# Mutating a minibinder against a Bacillota ATPase-domain protein

An isoleucine sits among three glutamates on one of the target's helices, a greasy side chain in acidic company. It belongs to a histidine kinase/HSP90-like ATPase domain-containing protein from Bacillota, and the sequence here may cover just one domain. The binder is a 65-residue miniprotein. Every structure and every effect on binding below is computed from a structural model, and none is measured.

Target: MDELLSLRVALSPDVMTTVRLATGGLCSLVSLSYDDGEDCKVCVTESLLLLLRGGYASARVAFADGDELSVSVEGDGERGQGAGCEEDEIALALINALARGVVMERRDGAIAKITFTFGKQA

Starting binder: NREFEHLLRVLEILKEFVKGMPSREEKERGLRIVEKRLLFLAKEFGVVEEIKKELEKMKEEVLSS

That isoleucine is the target's I90, and the glutamates are E86, E87 and E89. Beyond them, A93, L94, A97 and L98 form a hydrophobic strip, while Y34, D35, E38 and D39 make a second acidic patch. The binder's first helix runs from this patch along the strip. Its second helix meets the target's I90, E86, E87, E46 and R20.

Each trial mutates the binder and compares the result with the working design, the best one so far.

## Trial 1: R2M/F17W

Both positions are in the binder's first helix, where R2 rests against the target's Y34 and F17 against its E89, I90 and A93. Adding R2M/F17W should make binding much weaker. The model no longer places the binder with confidence. Tryptophan may be too bulky here, but the two mutations cannot be separated.

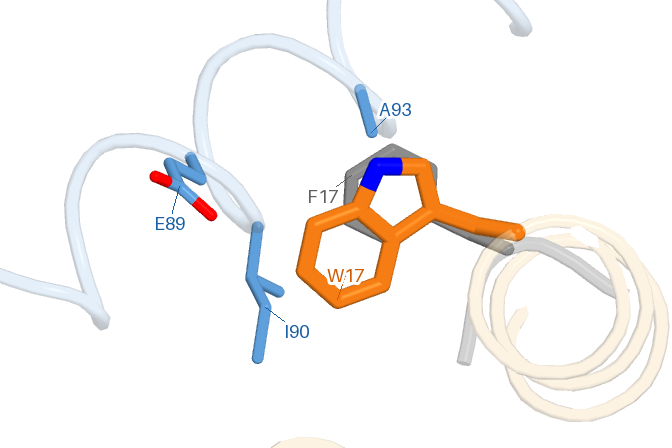
F17W beside the target's E89, I90 and A93, with the old side chain in gray, the new one in orange and target residues in blue. Each close-up shows one of several predicted models, with close polar atoms joined by dashes; the text counts only contacts that most of the models share.

## Trial 2: E3P/I13F

The binder's E3 only grazes the target's Y34, while I13 lies against its L94, A97 and L98. According to the model, E3P/I13F greatly decreases binding. No reliable complex emerges. Phenylalanine could crowd the strip, or proline could disturb the start of the helix.

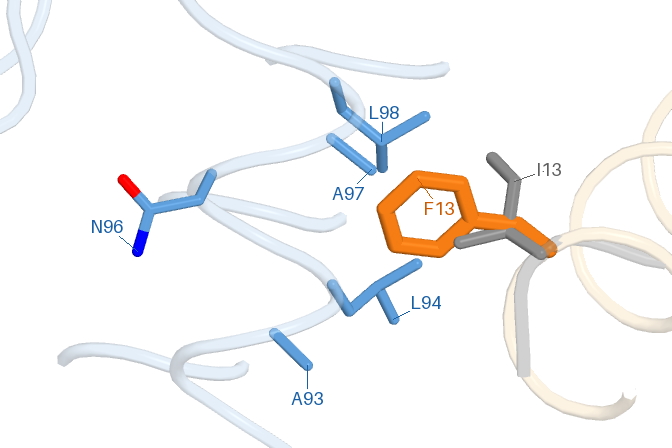
I13F, overlaid on the earlier pose, near the target's L94, A97 and L98.

## Trial 3: R9K

R9, in the binder's first helix, forms a salt bridge with the target's D39. After R9K, the binder is predicted to bind about as before. Lysine keeps the bridge, which suggests that either positive side chain will serve. The working design keeps R9.

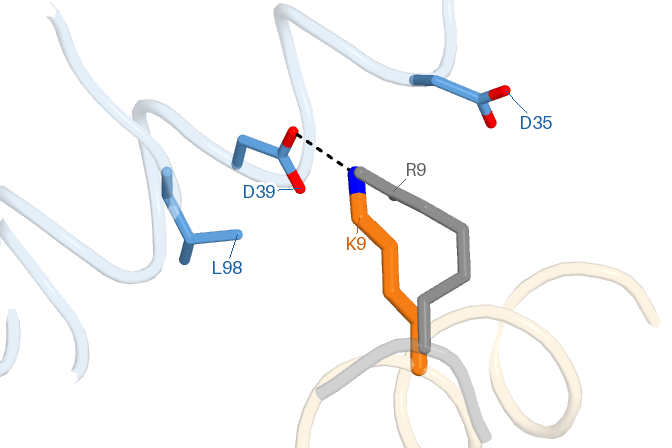
R9K with the target's D35, D39 and L98.

## Trial 4: F17Y/I33E

The binder's F17 touches the target's E89, I90 and A93, and I33, in the second helix, touches its E86, E87 and I90. The predicted verdict on F17Y/I33E is a loss. Y17 gives up the contact with E89, while E33 loses E86 and brings a negative charge close to E87. Repulsion is a plausible cause, though tyrosine's hydroxyl may contribute.

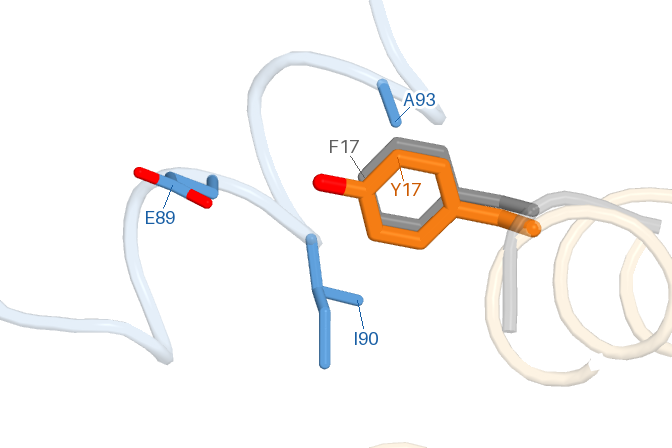
F17Y with the target's E89, I90 and A93.

## Trial 5: H6Y

H6, in the binder's first helix, leans on the target's E38 and hydrogen-bonds to its D39. Adding H6Y should make binding tighter, by the model's estimate. Tyrosine lies against both residues, keeps the bond to D39 and adds hydrogen bonds to the target's backbone there. Its longer reach and hydroxyl probably let it settle further into the patch. H6Y joins the working design.

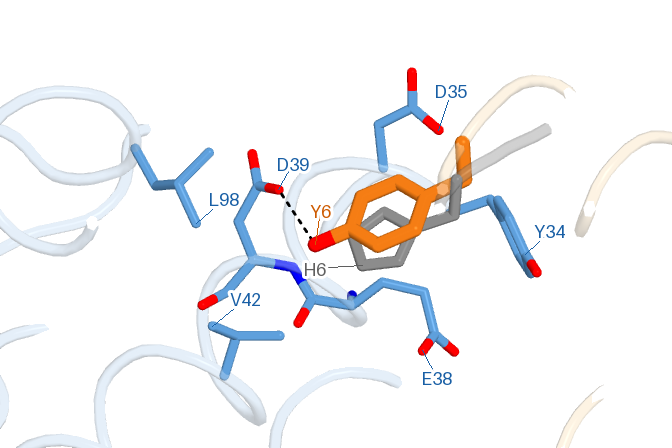
H6Y near the target's Y34, D35, E38 and D39.

## Trial 6: R2Q

R2, at the tip of the binder's first helix, lies against the target's Y34. According to the model, R2Q leaves binding essentially unaffected. Glutamine still reaches the ring, and the binder's R9 picks up a salt bridge to the target's D35. A charge at position 2 seems optional, but with no gain, R2 stays.

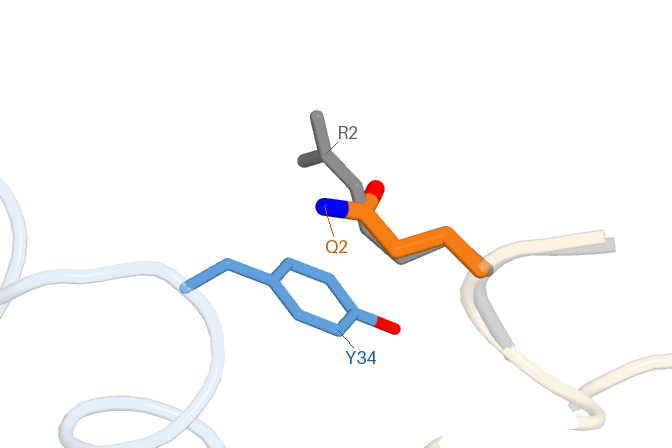
R2Q beside the target's Y34.

## Trial 7: R2K

Lysine now replaces the arginine that meets the target's Y34. After R2K, predicted binding is much the same. The contact survives, presumably because lysine also has a long chain to lay against the ring. The working design is unchanged.

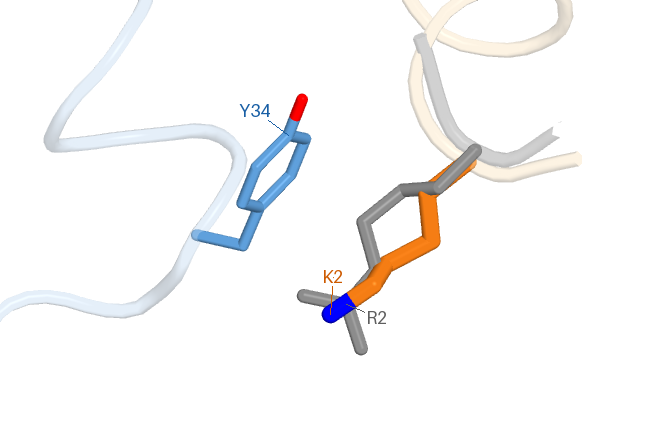
R2K beside the target's Y34.

## Trial 8: Y6H/M21F

The binder's Y6, which grips the target's E38 and D39, reverts to histidine. M21, in the loop between the binder's helices, touches the target's I90 and becomes phenylalanine. The model's verdict on Y6H/M21F is a loss. F21 keeps the I90 contact, but H6 lacks tyrosine's backbone hydrogen bonds. Given trial 5, the reversion is the likelier cause, and the effect of F21 remains unclear.

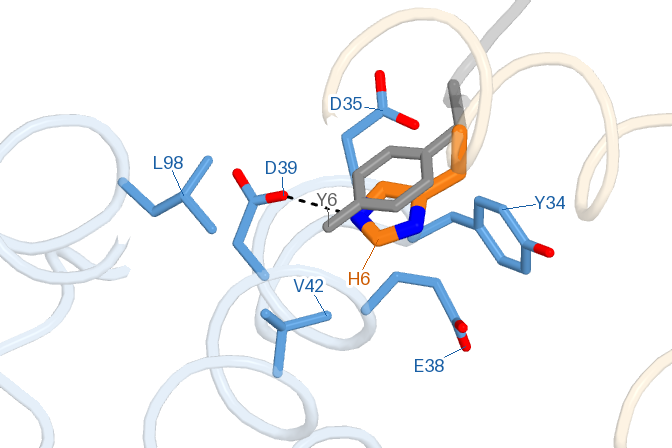
Y6H near the target's Y34, D35, E38 and D39.

## Trial 9: R2A

This mutation trims the binder's R2, the partner of the target's Y34, to a methyl group. Adding R2A is expected to make binding weaker. Alanine scarcely reaches the tyrosine. Set beside glutamine and lysine, it suggests that covering the ring matters more than carrying a charge.

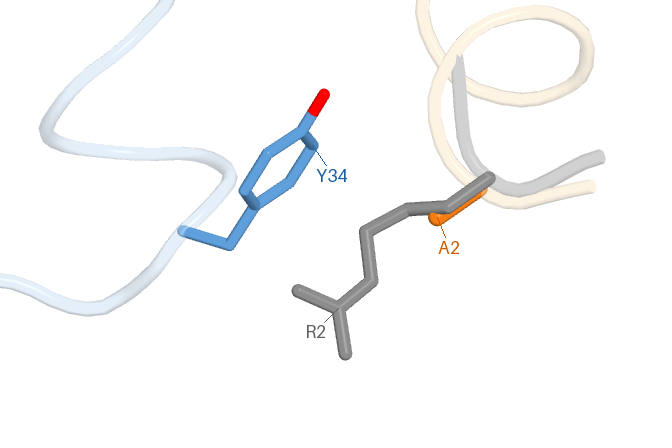
R2A beside the target's Y34.

## Trial 10: R2N/F40T

The binder's R2 rests on the target's Y34, and F40, in the second helix, just brushes its R20. According to the model, R2N/F40T leaves binding about where it was. Asparagine still meets Y34, while T40 makes no lasting contact with the target. The large ring at position 40 appears to contribute little, though neither mutation is kept.

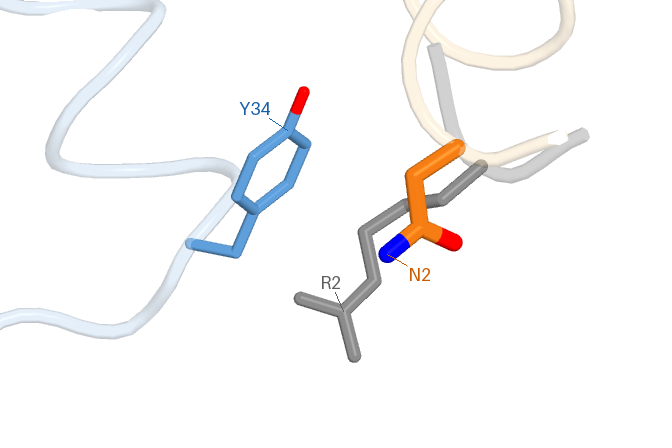
R2N beside the target's Y34.

## Trial 11: R2M/E3D

These binder neighbours both face the target's Y34, R2 lying against it and E3 making only glancing contact. After R2M/E3D, the modelled binder likely binds more loosely. Yet M2 still touches Y34, and D3 gains a hydrogen bond to it. The contacts do not explain the loss, and either mutation could be responsible.

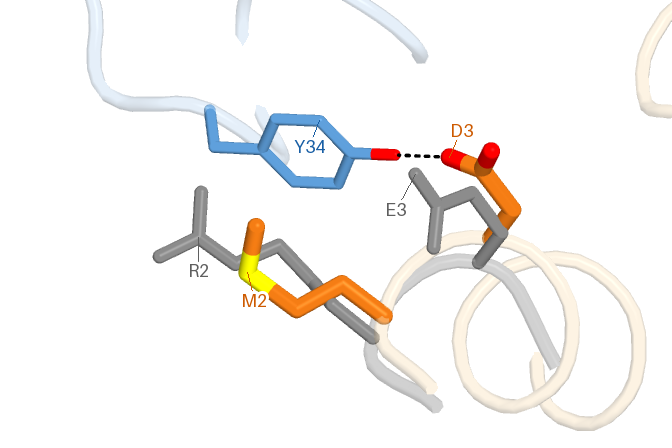
R2M and E3D around the target's Y34.

## Trial 12: G30Y/V34K

In the binder's second helix, G30 sits just within reach of the target's E86 and I90, and V34 presses against I90. The computed verdict on G30Y/V34K is a heavy loss. The model finds no convincing placement for the binder. There may be no room for tyrosine where glycine stood, or lysine's charge may be buried against the isoleucine.

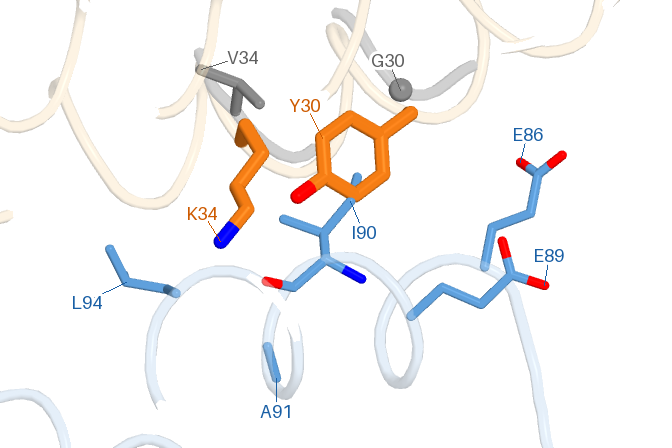
G30Y and V34K, overlaid on the earlier pose, near the target's E86, I90 and L94.

## Trial 13: E5R/M21F

E5, in the binder's first helix, has no consistent partner on the target, while M21 in the loop touches the target's I90. Adding E5R/M21F is predicted to make binding tighter. R5 forms a salt bridge with the target's D35, and F21 lies against I90. Reversing a negative charge beside an acidic patch makes chemical sense, as does covering an isoleucine with a ring, but neither can take sole credit. Both enter the working design alongside Y6.

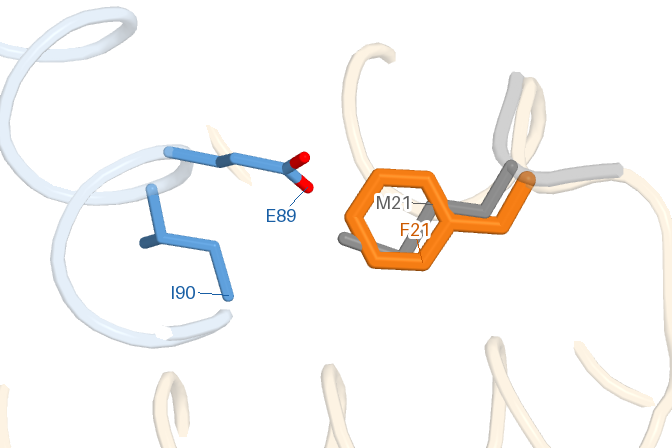
M21F with the target's E89 and I90.

## Trial 14: L14A

L14, midway along the binder's first helix, meets the target's L94. According to the model, L14A decreases binding. Alanine falls out of contact, and the binder's V10 also loses L94. The salt bridge to the target's D35 passes from R5 to R9. Removing the leucine probably uncovers part of the strip and lets the helix shift.

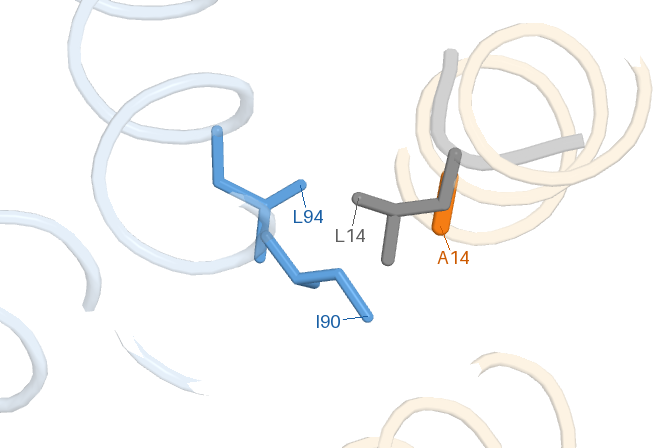
L14A with the target's I90 and L94.

## Trial 15: R2K/F17Q

The binder's R2 lies on the target's Y34, and F17 spans its E89, I90 and A93. After R2K/F17Q, the model expects looser binding. K2 keeps its contact, but Q17 touches only A93. Since R2K was neutral on an earlier working design, suspicion falls on the glutamine.

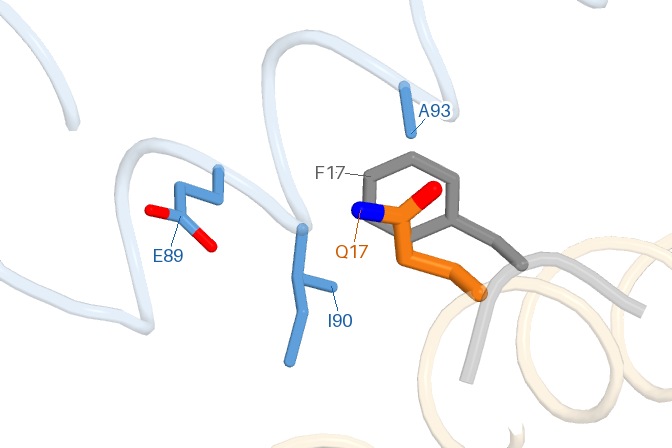
F17Q, from the R2K/F17Q variant, with the target's E89, I90 and A93.

## Trial 16: F17Q

Here the only mutation is at the binder's F17, the ring over the target's E89, I90 and A93. The predicted verdict on F17Q is a loss. Glutamine again retains only A93, and the binder's R5 loses its bridge to the target's D35. That bridge survived in trial 15, so the shared cause is more likely the missing hydrophobic cover over I90 and the stem of E89.

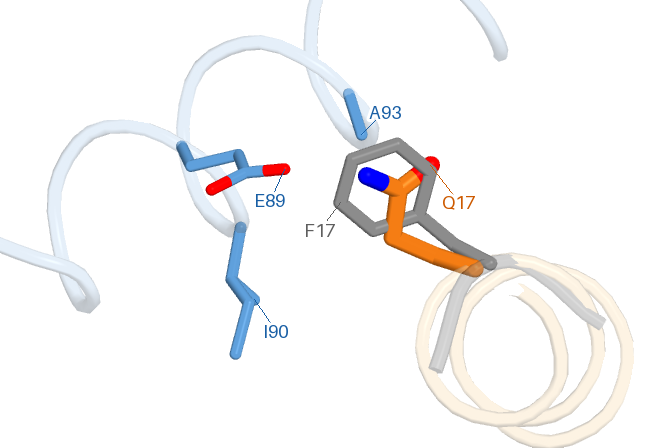
F17Q with the target's E89, I90 and A93.

## Trial 17: F17Q/E26S

The binder's F17, over the target's E89, I90 and A93, changes together with E26, a second-helix residue with no regular target contact. Adding F17Q/E26S should weaken binding in the model. Q17 reaches only A93, and S26 merely grazes the target's E86. The binder's R5 and V34 also lose their respective partners, D35 and I90. Removing a negative charge near E86 apparently cannot make up for the ring.

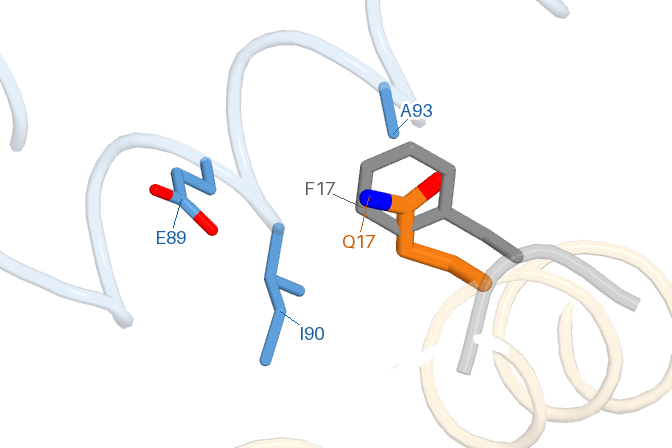
F17Q, from the F17Q/E26S variant, with the target's E89, I90 and A93.

## Trial 18: I13V/F17Q

In the working design, I13 rests on the target's A97, one helical turn from F17 and its contacts with E89, I90 and A93. According to the model, I13V/F17Q decreases binding. V13 touches both L94 and A97, but Q17 is again left with A93, and R9 replaces R5 as the partner of the target's D35. F17Q alone is already unfavorable, so this says little about valine.

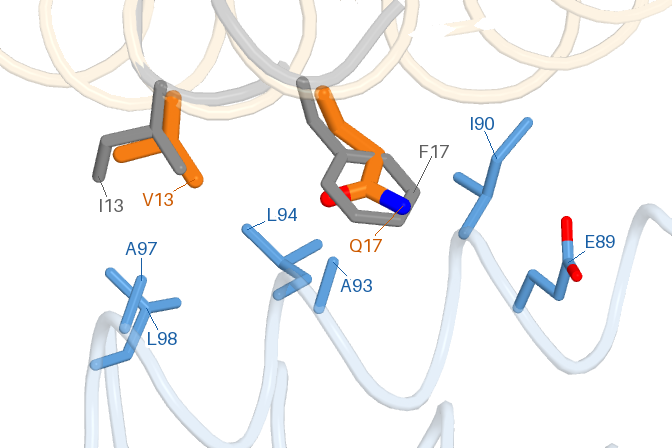
I13V and F17Q along the target's I90, A93, L94 and A97.

## The resulting design

The best design is the one from trial 13, carrying E5R/H6Y/M21F. It is predicted to bind far better than the starting binder, and its interface is modelled with confidence.

Final binder: NREFRYLLRVLEILKEFVKGFPSREEKERGLRIVEKRLLFLAKEFGVVEEIKKELEKMKEEVLSS

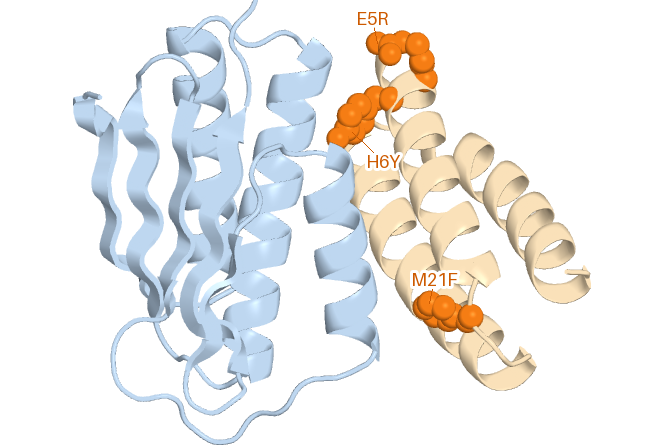
The final complex, with the target in pale blue, the binder in pale orange and the mutated side chains as orange spheres.

## What this target wants

The predictions favor hydrophobic cover over the target's I90 and the adjoining strip. The binder's F17, F21, I33 and V34 surround I90, while V10 and L14 meet L94 and I13 meets A97. Single mutations support phenylalanine at 17 and leucine at 14 most directly, and no variant that replaced F17 did as well.

At the acidic patch, the model prefers tyrosine to histidine at binder position 6, where it hydrogen-bonds to both the side chain and backbone of the target's D39. Arginine or lysine suits position 9, and arginine at 5, gained together with F21, pairs with the target's D35. Position 2 seems to need enough side chain to reach the target's Y34, with arginine, lysine, glutamine and asparagine all tolerated.

The binder's second helix adds salt bridges from R29, K36, R37 and E44 to the target's E86, E87, E46 and R20, although no trial mutates those binder residues.

The predictions argue against alanine at binder positions 2 and 14 and glutamine at 17. More tentatively, because these mutations came in pairs, they discourage extra bulk at 13, 17 and 30, proline at 3, and charged side chains at 33 and 34, where the binder presses on the target's I90.